# Designing a minibinder for a nuclear transport factor 2 family protein

The target is a nuclear transport factor 2 family protein from Actinomycetes. Its site combines helices, strands and loops into a largely hydrophobic surface with scattered charges.

Target sequence: MLKAFEAGDADAVLARLTDDATWWVAGDLPISGDHDKAGISQMVTGIAAMAAGPIKFTPVGFTAEGDRVSVETESEADLKNGKHYSNKYHLVFEFEGDRISRIREYTDTKRVHEIMFA

Starting binder, 64 residues: MSRREIRGASGFYHYSSFALALAVSDLRRENGRTFDPDDLDRLEELHARAQAAMQARLERALAS

Co-folded model of the target and the binder:
């Protein structure tokens, strides 16, 4: 089990990716677009600075075929800035062998902007 | 907005996605084969396990 919260979770995910893997986020947010492994390693820094309590994740549907799995999920959390965040997501994971080669992440980007970047 | 603030927002936003990435990876390695519809119950179980582990680590970080 990984010990360091932010660094350990990023390292665990990075170990699961191909060398040229990308994580894409929909929209025009500061975090939107394609991220390589260096960018992915930085995605989790500072999460403790924003969350005011538990972060709930609720998977609501899965679809899988071949080297691809699509996951529908919902999240909710209270933030230290006093706002409540809730959203719905669709993530597509693609594999090469036993490693993830591509992640595409879709969500309500207006909600992300208003709660996290506005 | 500083780089630290942007990374903080990014980290919070992607936290749930990391639990899912770990779960789908664990399923792939456990099966050693391509995915099919019969894998969905196991994927849900692996995701709940990853989410619980990550949430426990987050709770410890928030308490410090």
């Amino acid at each position: 089990m990984l010990k360091a919260f932010e660094a350990g979770d990023a390292d665990a995910v990075l170990a699961r990716l191909t060398d040229d893997a990308t994580w894409w986020v929909a929209g025009d947010l500061p975090i939107s677009g394609d991220h390589d492994k260096a960018g992915i390693s930085q995605m989790v820094t500072g999460i403790a600075a924003m969350a005011a309590g538990p972060i709930k994740f609720t998977p609501v549907g899965f679809t899988a075929e071949g080297d691809r799995v699509s996951v529908e999920t919902e999240s909710e959390a209270d933030l230290k800035n006093g706002k409540h965040y809730s959203n719905k997501y669709h993530l597509v994971f693609e594999f090469e062998g036993d490693r993830i080669s591509r992640i595409r992440e879709y969500t309500d980007t207006k909600r992300v902007h208003e709660i996290m970047f506005a | 907005m500083s780089r630290r603030e942007i990374r903080g927002a990014s980290g919070f936003y992607h936290y749930s996605s990391f639990a899912l990435a770990l779960a789908v990876s664990d399923l792939r390695r456990e099966n050693g084969r391509t995915f099919d519809p019969d894998d969905l119950d196991r994927l849900e179980e692996l995701h709940a396990r990853a989410q619980a582990a990550m949430q426990a680590r987050l709770e410890r970080a928030l308490a410090s």

The binder's first helix lays aromatic residues against the target, while a loop and a second helix extend the interface. Every structure and binding outcome here comes from computation rather than measurement. Each step modifies the incumbent, the best design so far, and only an improvement is carried forward.

1. After p.Leu22Ser and p.Glu44Asp, how well does the binder bind? Less well than before, the prediction says. In the first helix, Leu22 touches target Ala12, Val13 and Arg16, whereas serine keeps only Arg16. Asp44, in the second helix, merely grazes target Pro59. Lost hydrophobic packing is a plausible cause, although neither substitution is tested alone.

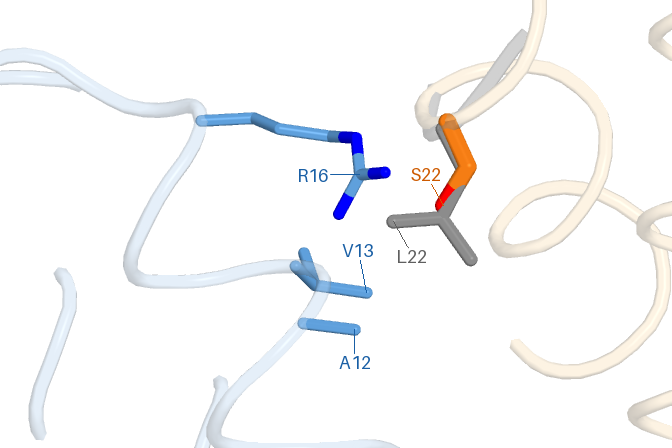
The binder's p.Leu22Ser, old side chain gray and new orange, beside target Ala12, Val13 and Arg16 in blue. These views use one predicted model apiece and draw its polar contacts as dashes; the text counts only contacts that most of the models share.

2. Does p.Glu44His tend to improve or spoil binding? It is predicted to do neither. Glu44 has no steady partner, while histidine rests on target Pro59 and hydrogen-bonds to its backbone. An added contact need not bring an advantage.

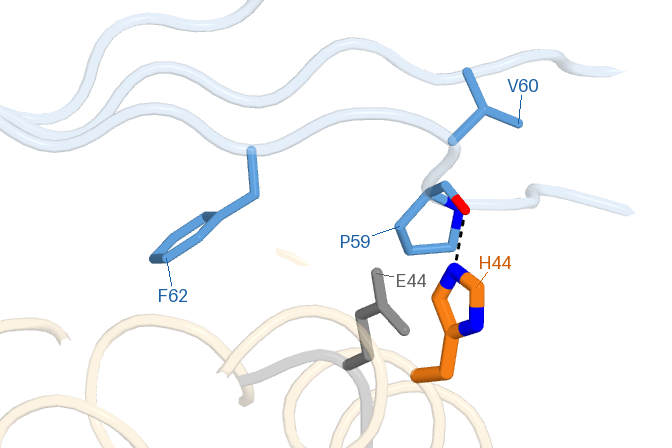
Binder p.Glu44His with target Pro59, Val60 and Phe62.

3. Does binding rise after p.Arg7Glu and p.Ser25Ala? No, predicted binding stays flat. Binder position 7 only brushes the target with either charge. Further along the first helix, Ala25 gives up serine's hydrogen bond to target Arg16 but stays against it, suggesting that the bond is dispensable.

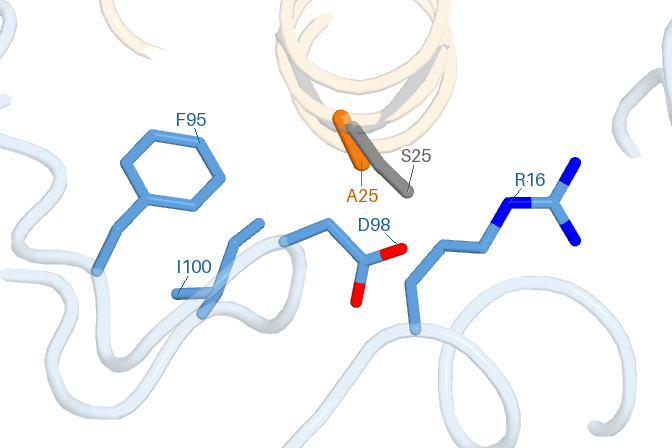
Binder p.Ser25Ala with target Arg16, Phe95, Asp98 and Ile100.

4. How well does the binder bind with p.Leu22Ser and p.Arg28Gly? Far less well, by prediction. Besides Leu22's packing, this removes binder Arg28, which forms a salt bridge with target Asp67, lies against Phe95 and Asp98, and hydrogen-bonds to the Gly97 backbone. Glycine may also loosen the helix. The variant cannot be placed reliably on the target, so its new contacts are unknown.

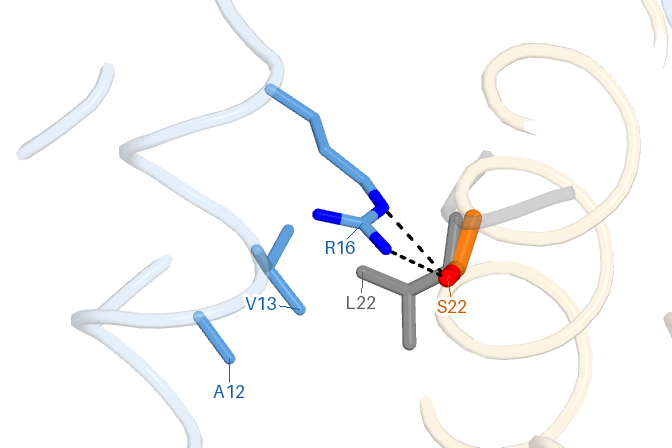
Binder p.Leu22Ser with target Ala12, Val13 and Arg16.

5. Would you expect p.Ser25Ala with p.Leu40Ile to help or hinder? Modelled binding is about the same. Ala25 again lacks the hydrogen bond to target Arg16, though it reaches Ile100. In the second helix, Ile40 keeps leucine's contact with target Phe62 and adds Gly61, one branched hydrocarbon apparently standing in for another.

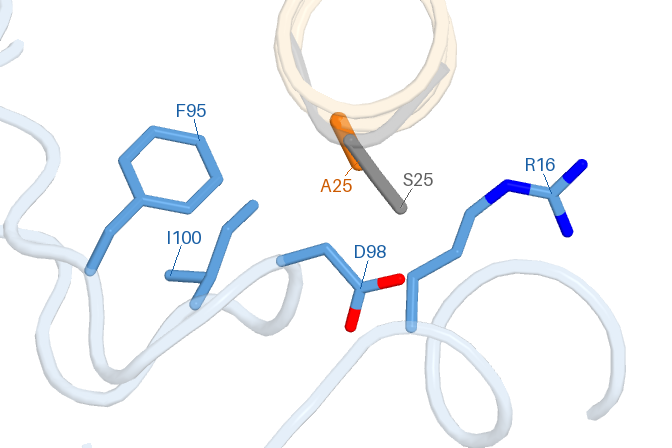
Binder p.Ser25Ala among target Arg16, Phe95, Asp98 and Ile100.

6. Do p.Phe35Met and p.Gln55Gly raise binding? No, it is computed to stay level. In the binder's loop, Phe35 touches target Ala64, Val69 and Phe95, while the similarly hydrophobic methionine meets Phe62 and Val69. In the second helix, Gly55 loses glutamine's hold on target Pro54 and Ile55. A new salt bridge from binder Arg33 to target Asp98 may help compensate.

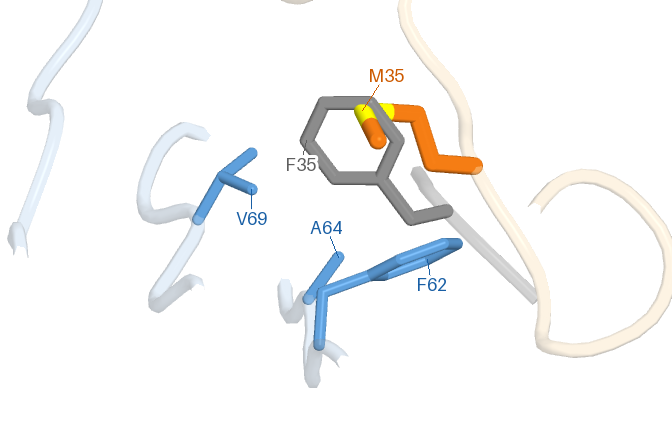
Binder p.Phe35Met, the old binder laid onto the new pose, with target Phe62, Ala64 and Val69.

7. After p.Tyr13Phe, how well does the binder bind? About as well as before, in the model. Removing this first-helix hydroxyl costs a hydrogen bond to target Glu105, and contact with Met116 goes too. The ring still sits among target Val25, Ile31, Tyr89 and Val112, so its packing seems to matter more than the hydroxyl.

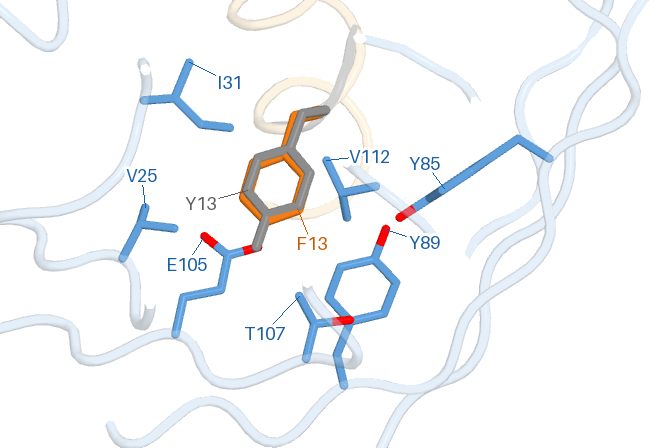
Binder p.Tyr13Phe with target Val25, Ile31, Tyr89, Glu105 and Val112.

8. Do p.Phe18Gly and p.Arg57Lys improve or spoil binding? They are predicted to spoil it. Phe18, in the first helix, fills a hydrophobic patch including target Val13, Trp23, Ile40 and Val44, which glycine leaves almost empty. In the second helix, Lys57 keeps arginine's charge but loses its packing against target Phe5 and its salt bridge to Asp9. Either substitution could be responsible.

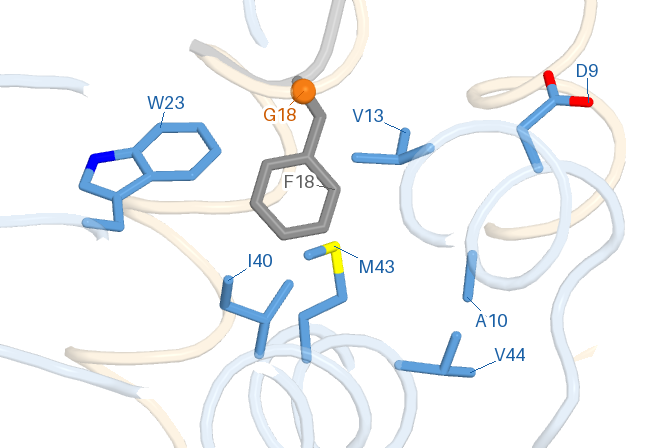
Binder p.Phe18Gly with target Val13, Trp23, Ile40 and Val44.

9. Does binding rise with p.Asp26Tyr and p.Leu40Val? No, predicted binding falls. The first helix's Asp26 pairs with the positive charge of target Arg16; tyrosine instead leans on target Met1, Phe5 and Arg16. Val40 still touches target Phe62. The lost salt bridge may contribute, as may a lost backbone hydrogen bond between binder Gly11 and target Met43.

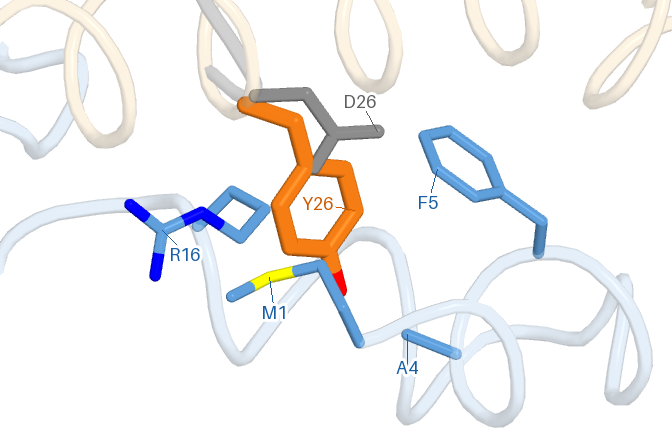
Binder p.Asp26Tyr with target Met1, Phe5 and Arg16.

10. How does the binder fare after p.Asp26Tyr and p.Gln55Arg? It is expected to bind less well. Tyr26 meets target Met1 and Phe5 but leaves Arg16 altogether. Arg55 only skims target Pro54, without glutamine's hydrogen bond to the Ile55 backbone. Both positions lose a polar link, and their effects cannot be separated.

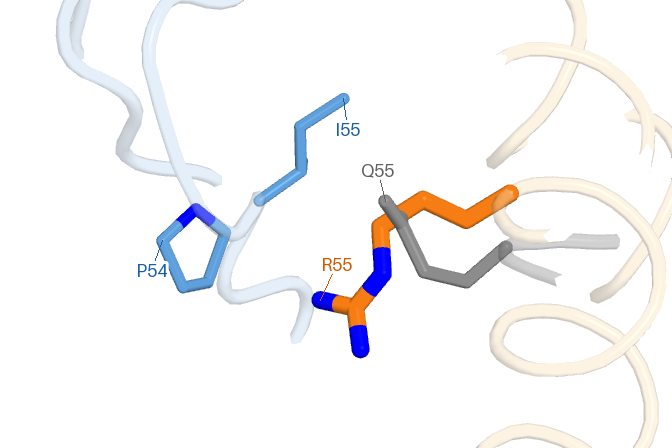
Binder p.Gln55Arg, the old binder laid onto the new pose, with target Pro54 and Ile55.

11. Is p.Ser25Asp likely to help or harm binding? Neither, according to the prediction. Aspartate turns serine's hydrogen bond with target Arg16 into a salt bridge, while target Asp98 switches partners from binder Arg29 to Arg33. With binder Asp26 already beside the target's Arg16, a second acid may add little.

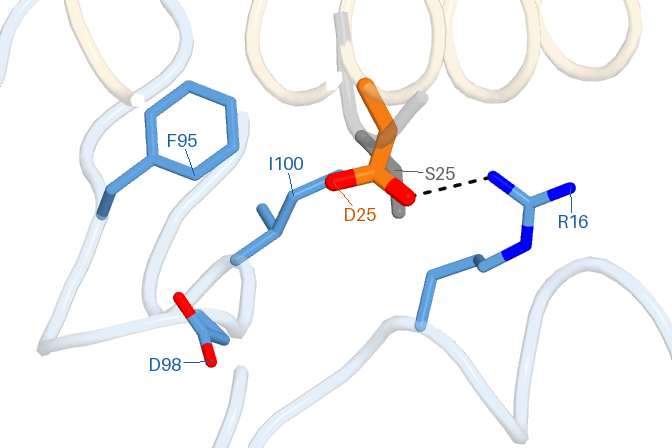
Binder p.Ser25Asp with target Arg16, Phe95, Asp98 and Ile100.

12. Does binding rise after p.His14Phe and p.Ser17Lys? Yes, predicted binding rises, and this design becomes the incumbent. In the first helix, Phe14 keeps histidine's contacts with target Trp23, Ile31 and Met43, and adds Val25 and His35. Where Ser17 touches target Trp23 and hydrogen-bonds to Glu105, lysine forms a salt bridge with that acid and also reaches target Phe57 and Tyr89. A long hydrocarbon stem with a charged tip plausibly suits an acid surrounded by rings, but the credit belongs to the pair.

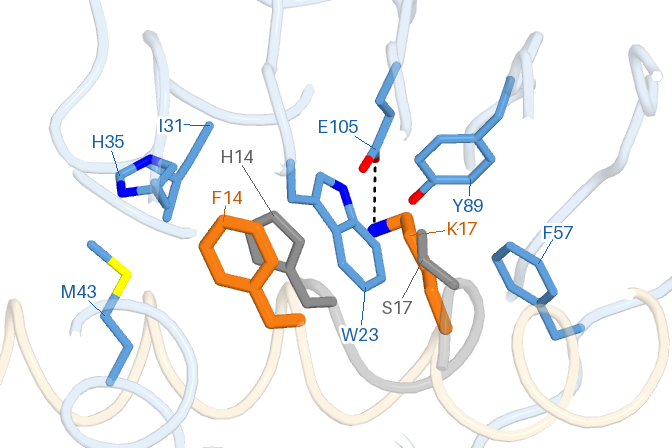
Binder p.His14Phe and p.Ser17Lys with target Trp23, His35, Phe57, Tyr89 and Glu105.

13. After p.Gln55Asn, how well does the binder bind? Better than the incumbent, by prediction, so the substitution is kept. Both amides touch target Pro54 and hydrogen-bond to the Ile55 backbone, so the local contacts do not explain the gain. The shorter side chain may let the binder settle differently, since its Phe14 now reaches target Ile40, and its Tyr15 reaches target Val44 and Ile55.

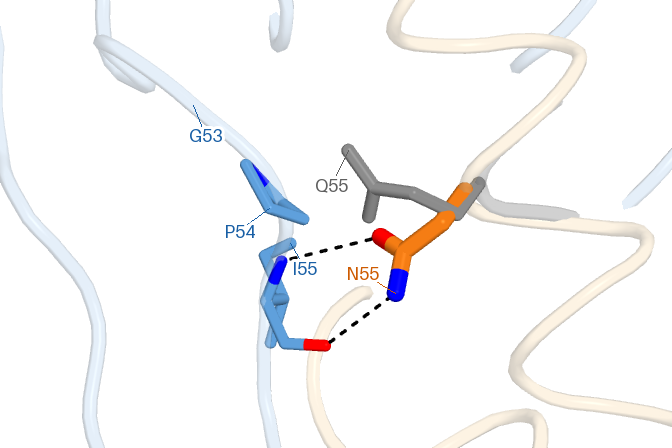
Binder p.Gln55Asn with target Gly53, Pro54 and Ile55.

14. Does p.Arg57Ile tend to improve or spoil binding? It tends to spoil it in the model. Arginine lies against target Phe5 and forms a salt bridge with Asp9, whereas isoleucine scarcely reaches Asp9. This position appears to need reach and positive charge, both of which isoleucine lacks.

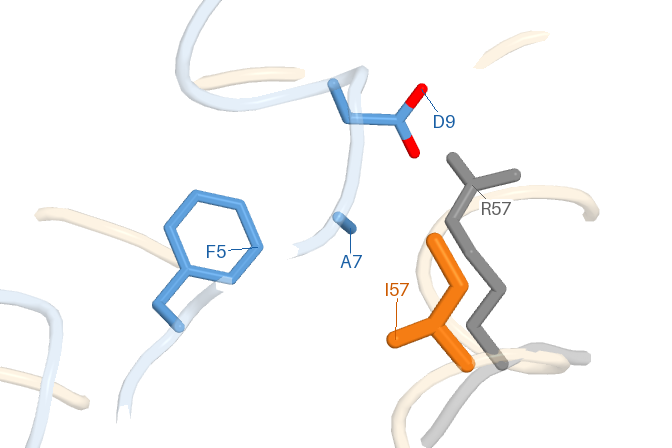
Binder p.Arg57Ile with target Phe5, Ala7 and Asp9.

15. Do p.Tyr13His and p.Asn55Arg raise binding? No, computed binding falls sharply. His13 preserves the hydrogen bond to target Glu105 but loses Val25, Tyr89, Val112 and Met116. Arg55 keeps target Pro54 but drops the bond to the Ile55 backbone. Since phenylalanine is tolerated at binder position 13 in step 7, a large hydrophobic ring seems valuable there, although Arg55 may share the blame.

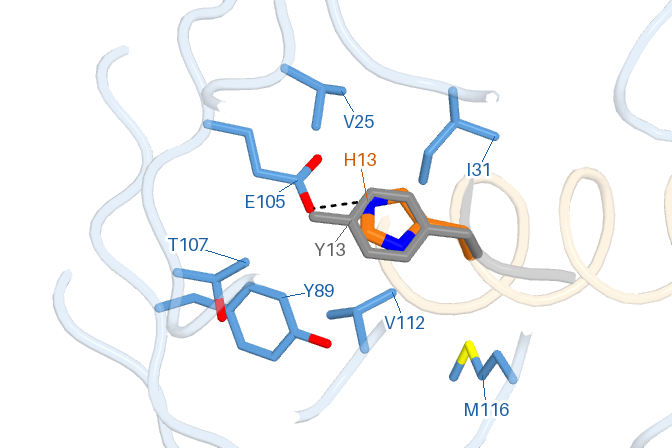
Binder p.Tyr13His with target Val25, Tyr89, Glu105, Val112 and Met116.

16. How well does the binder bind with p.Arg33Ser and p.Asp36Lys? It is predicted to bind better, and both loop substitutions join the incumbent. Arg33 rests on target Gly97, while the compact serine hydrogen-bonds to Asp98. Asp36 just brushes target Phe62, and lysine likewise brushes Phe62 and Ala64. The new bond may help, but binder Arg29 loses its salt bridge to target Asp98, so the contacts give only a partial explanation.

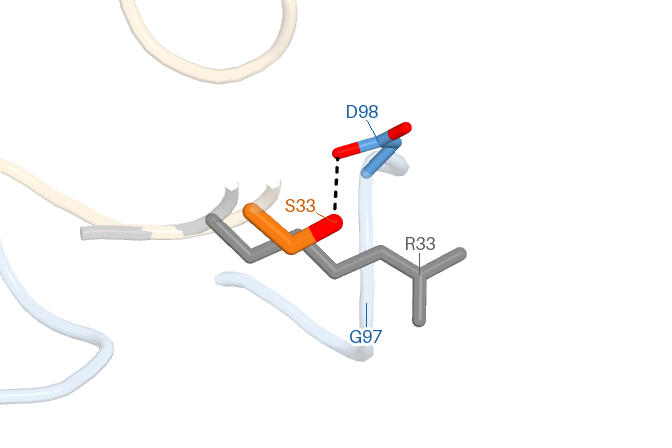
Binder p.Arg33Ser with target Gly97 and Asp98.

17. Would p.Leu58Arg strengthen or weaken binding? It is expected to weaken it. Leu58, in the second helix, nestles among target Phe5, Ile47, Ala48, Ala51 and Ile55, of which arginine retains only Phe5. A charged side chain probably fits poorly in this nonpolar patch.

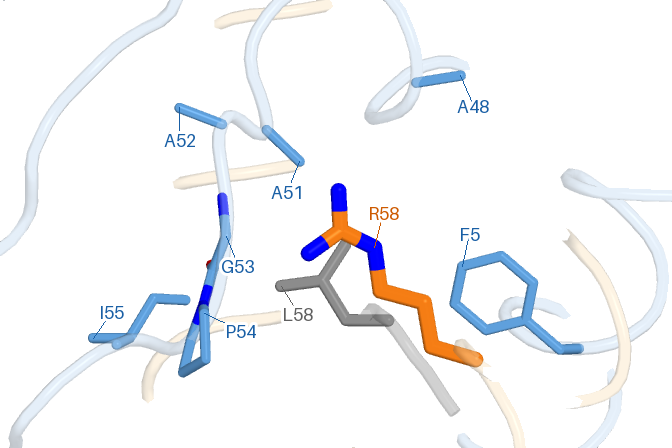
Binder p.Leu58Arg with target Phe5, Ala48, Ala51 and Ile55.

The best design overall comes from step 16 and carries p.His14Phe, p.Ser17Lys, p.Arg33Ser, p.Asp36Lys and p.Gln55Asn. It is predicted to bind far better than the starting binder, with a confidently modelled interface.

Final sequence: MSRREIRGASGFYFYSKFALALAVSDLRRENGSTFKPDDLDRLEELHARAQAAMNARLERALAS

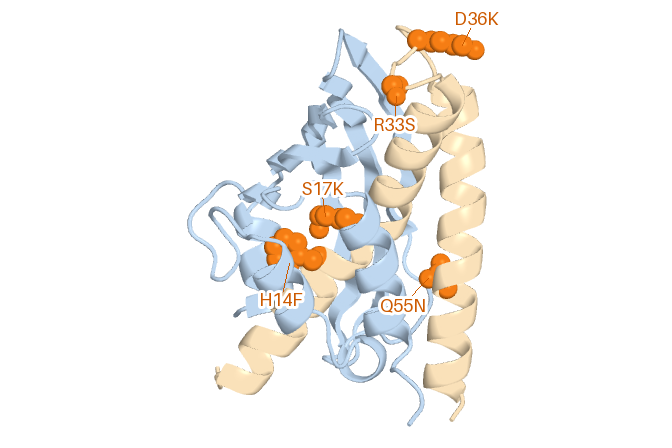
The final complex, target pale blue and binder pale orange, with side chains that differ from the start as orange spheres.

What does this target want from a binder? The predictions favor a first helix with large hydrophobic rings at positions 13, 14 and 18, together with Lys17 to meet target Glu105. Further along, they favor keeping Leu22 for packing, Asp26 for target Arg16 and Arg28 for target Asp67, though much of this evidence comes from paired substitutions. In the loop, they favor Ser33 and Lys36 together.

In the second helix, the predictions favor the short amide of Asn55 against the target's backbone, Arg57 across target Phe5 and Asp9, and a nonpolar Leu58. Binder positions 7 and 25 appear tolerant. The changes they disfavor are shrinking the first helix's hydrophobic anchors, trading the salt bridges at 26 or 57 for uncharged bulk, and placing arginine at 58 or, less certainly, at 55.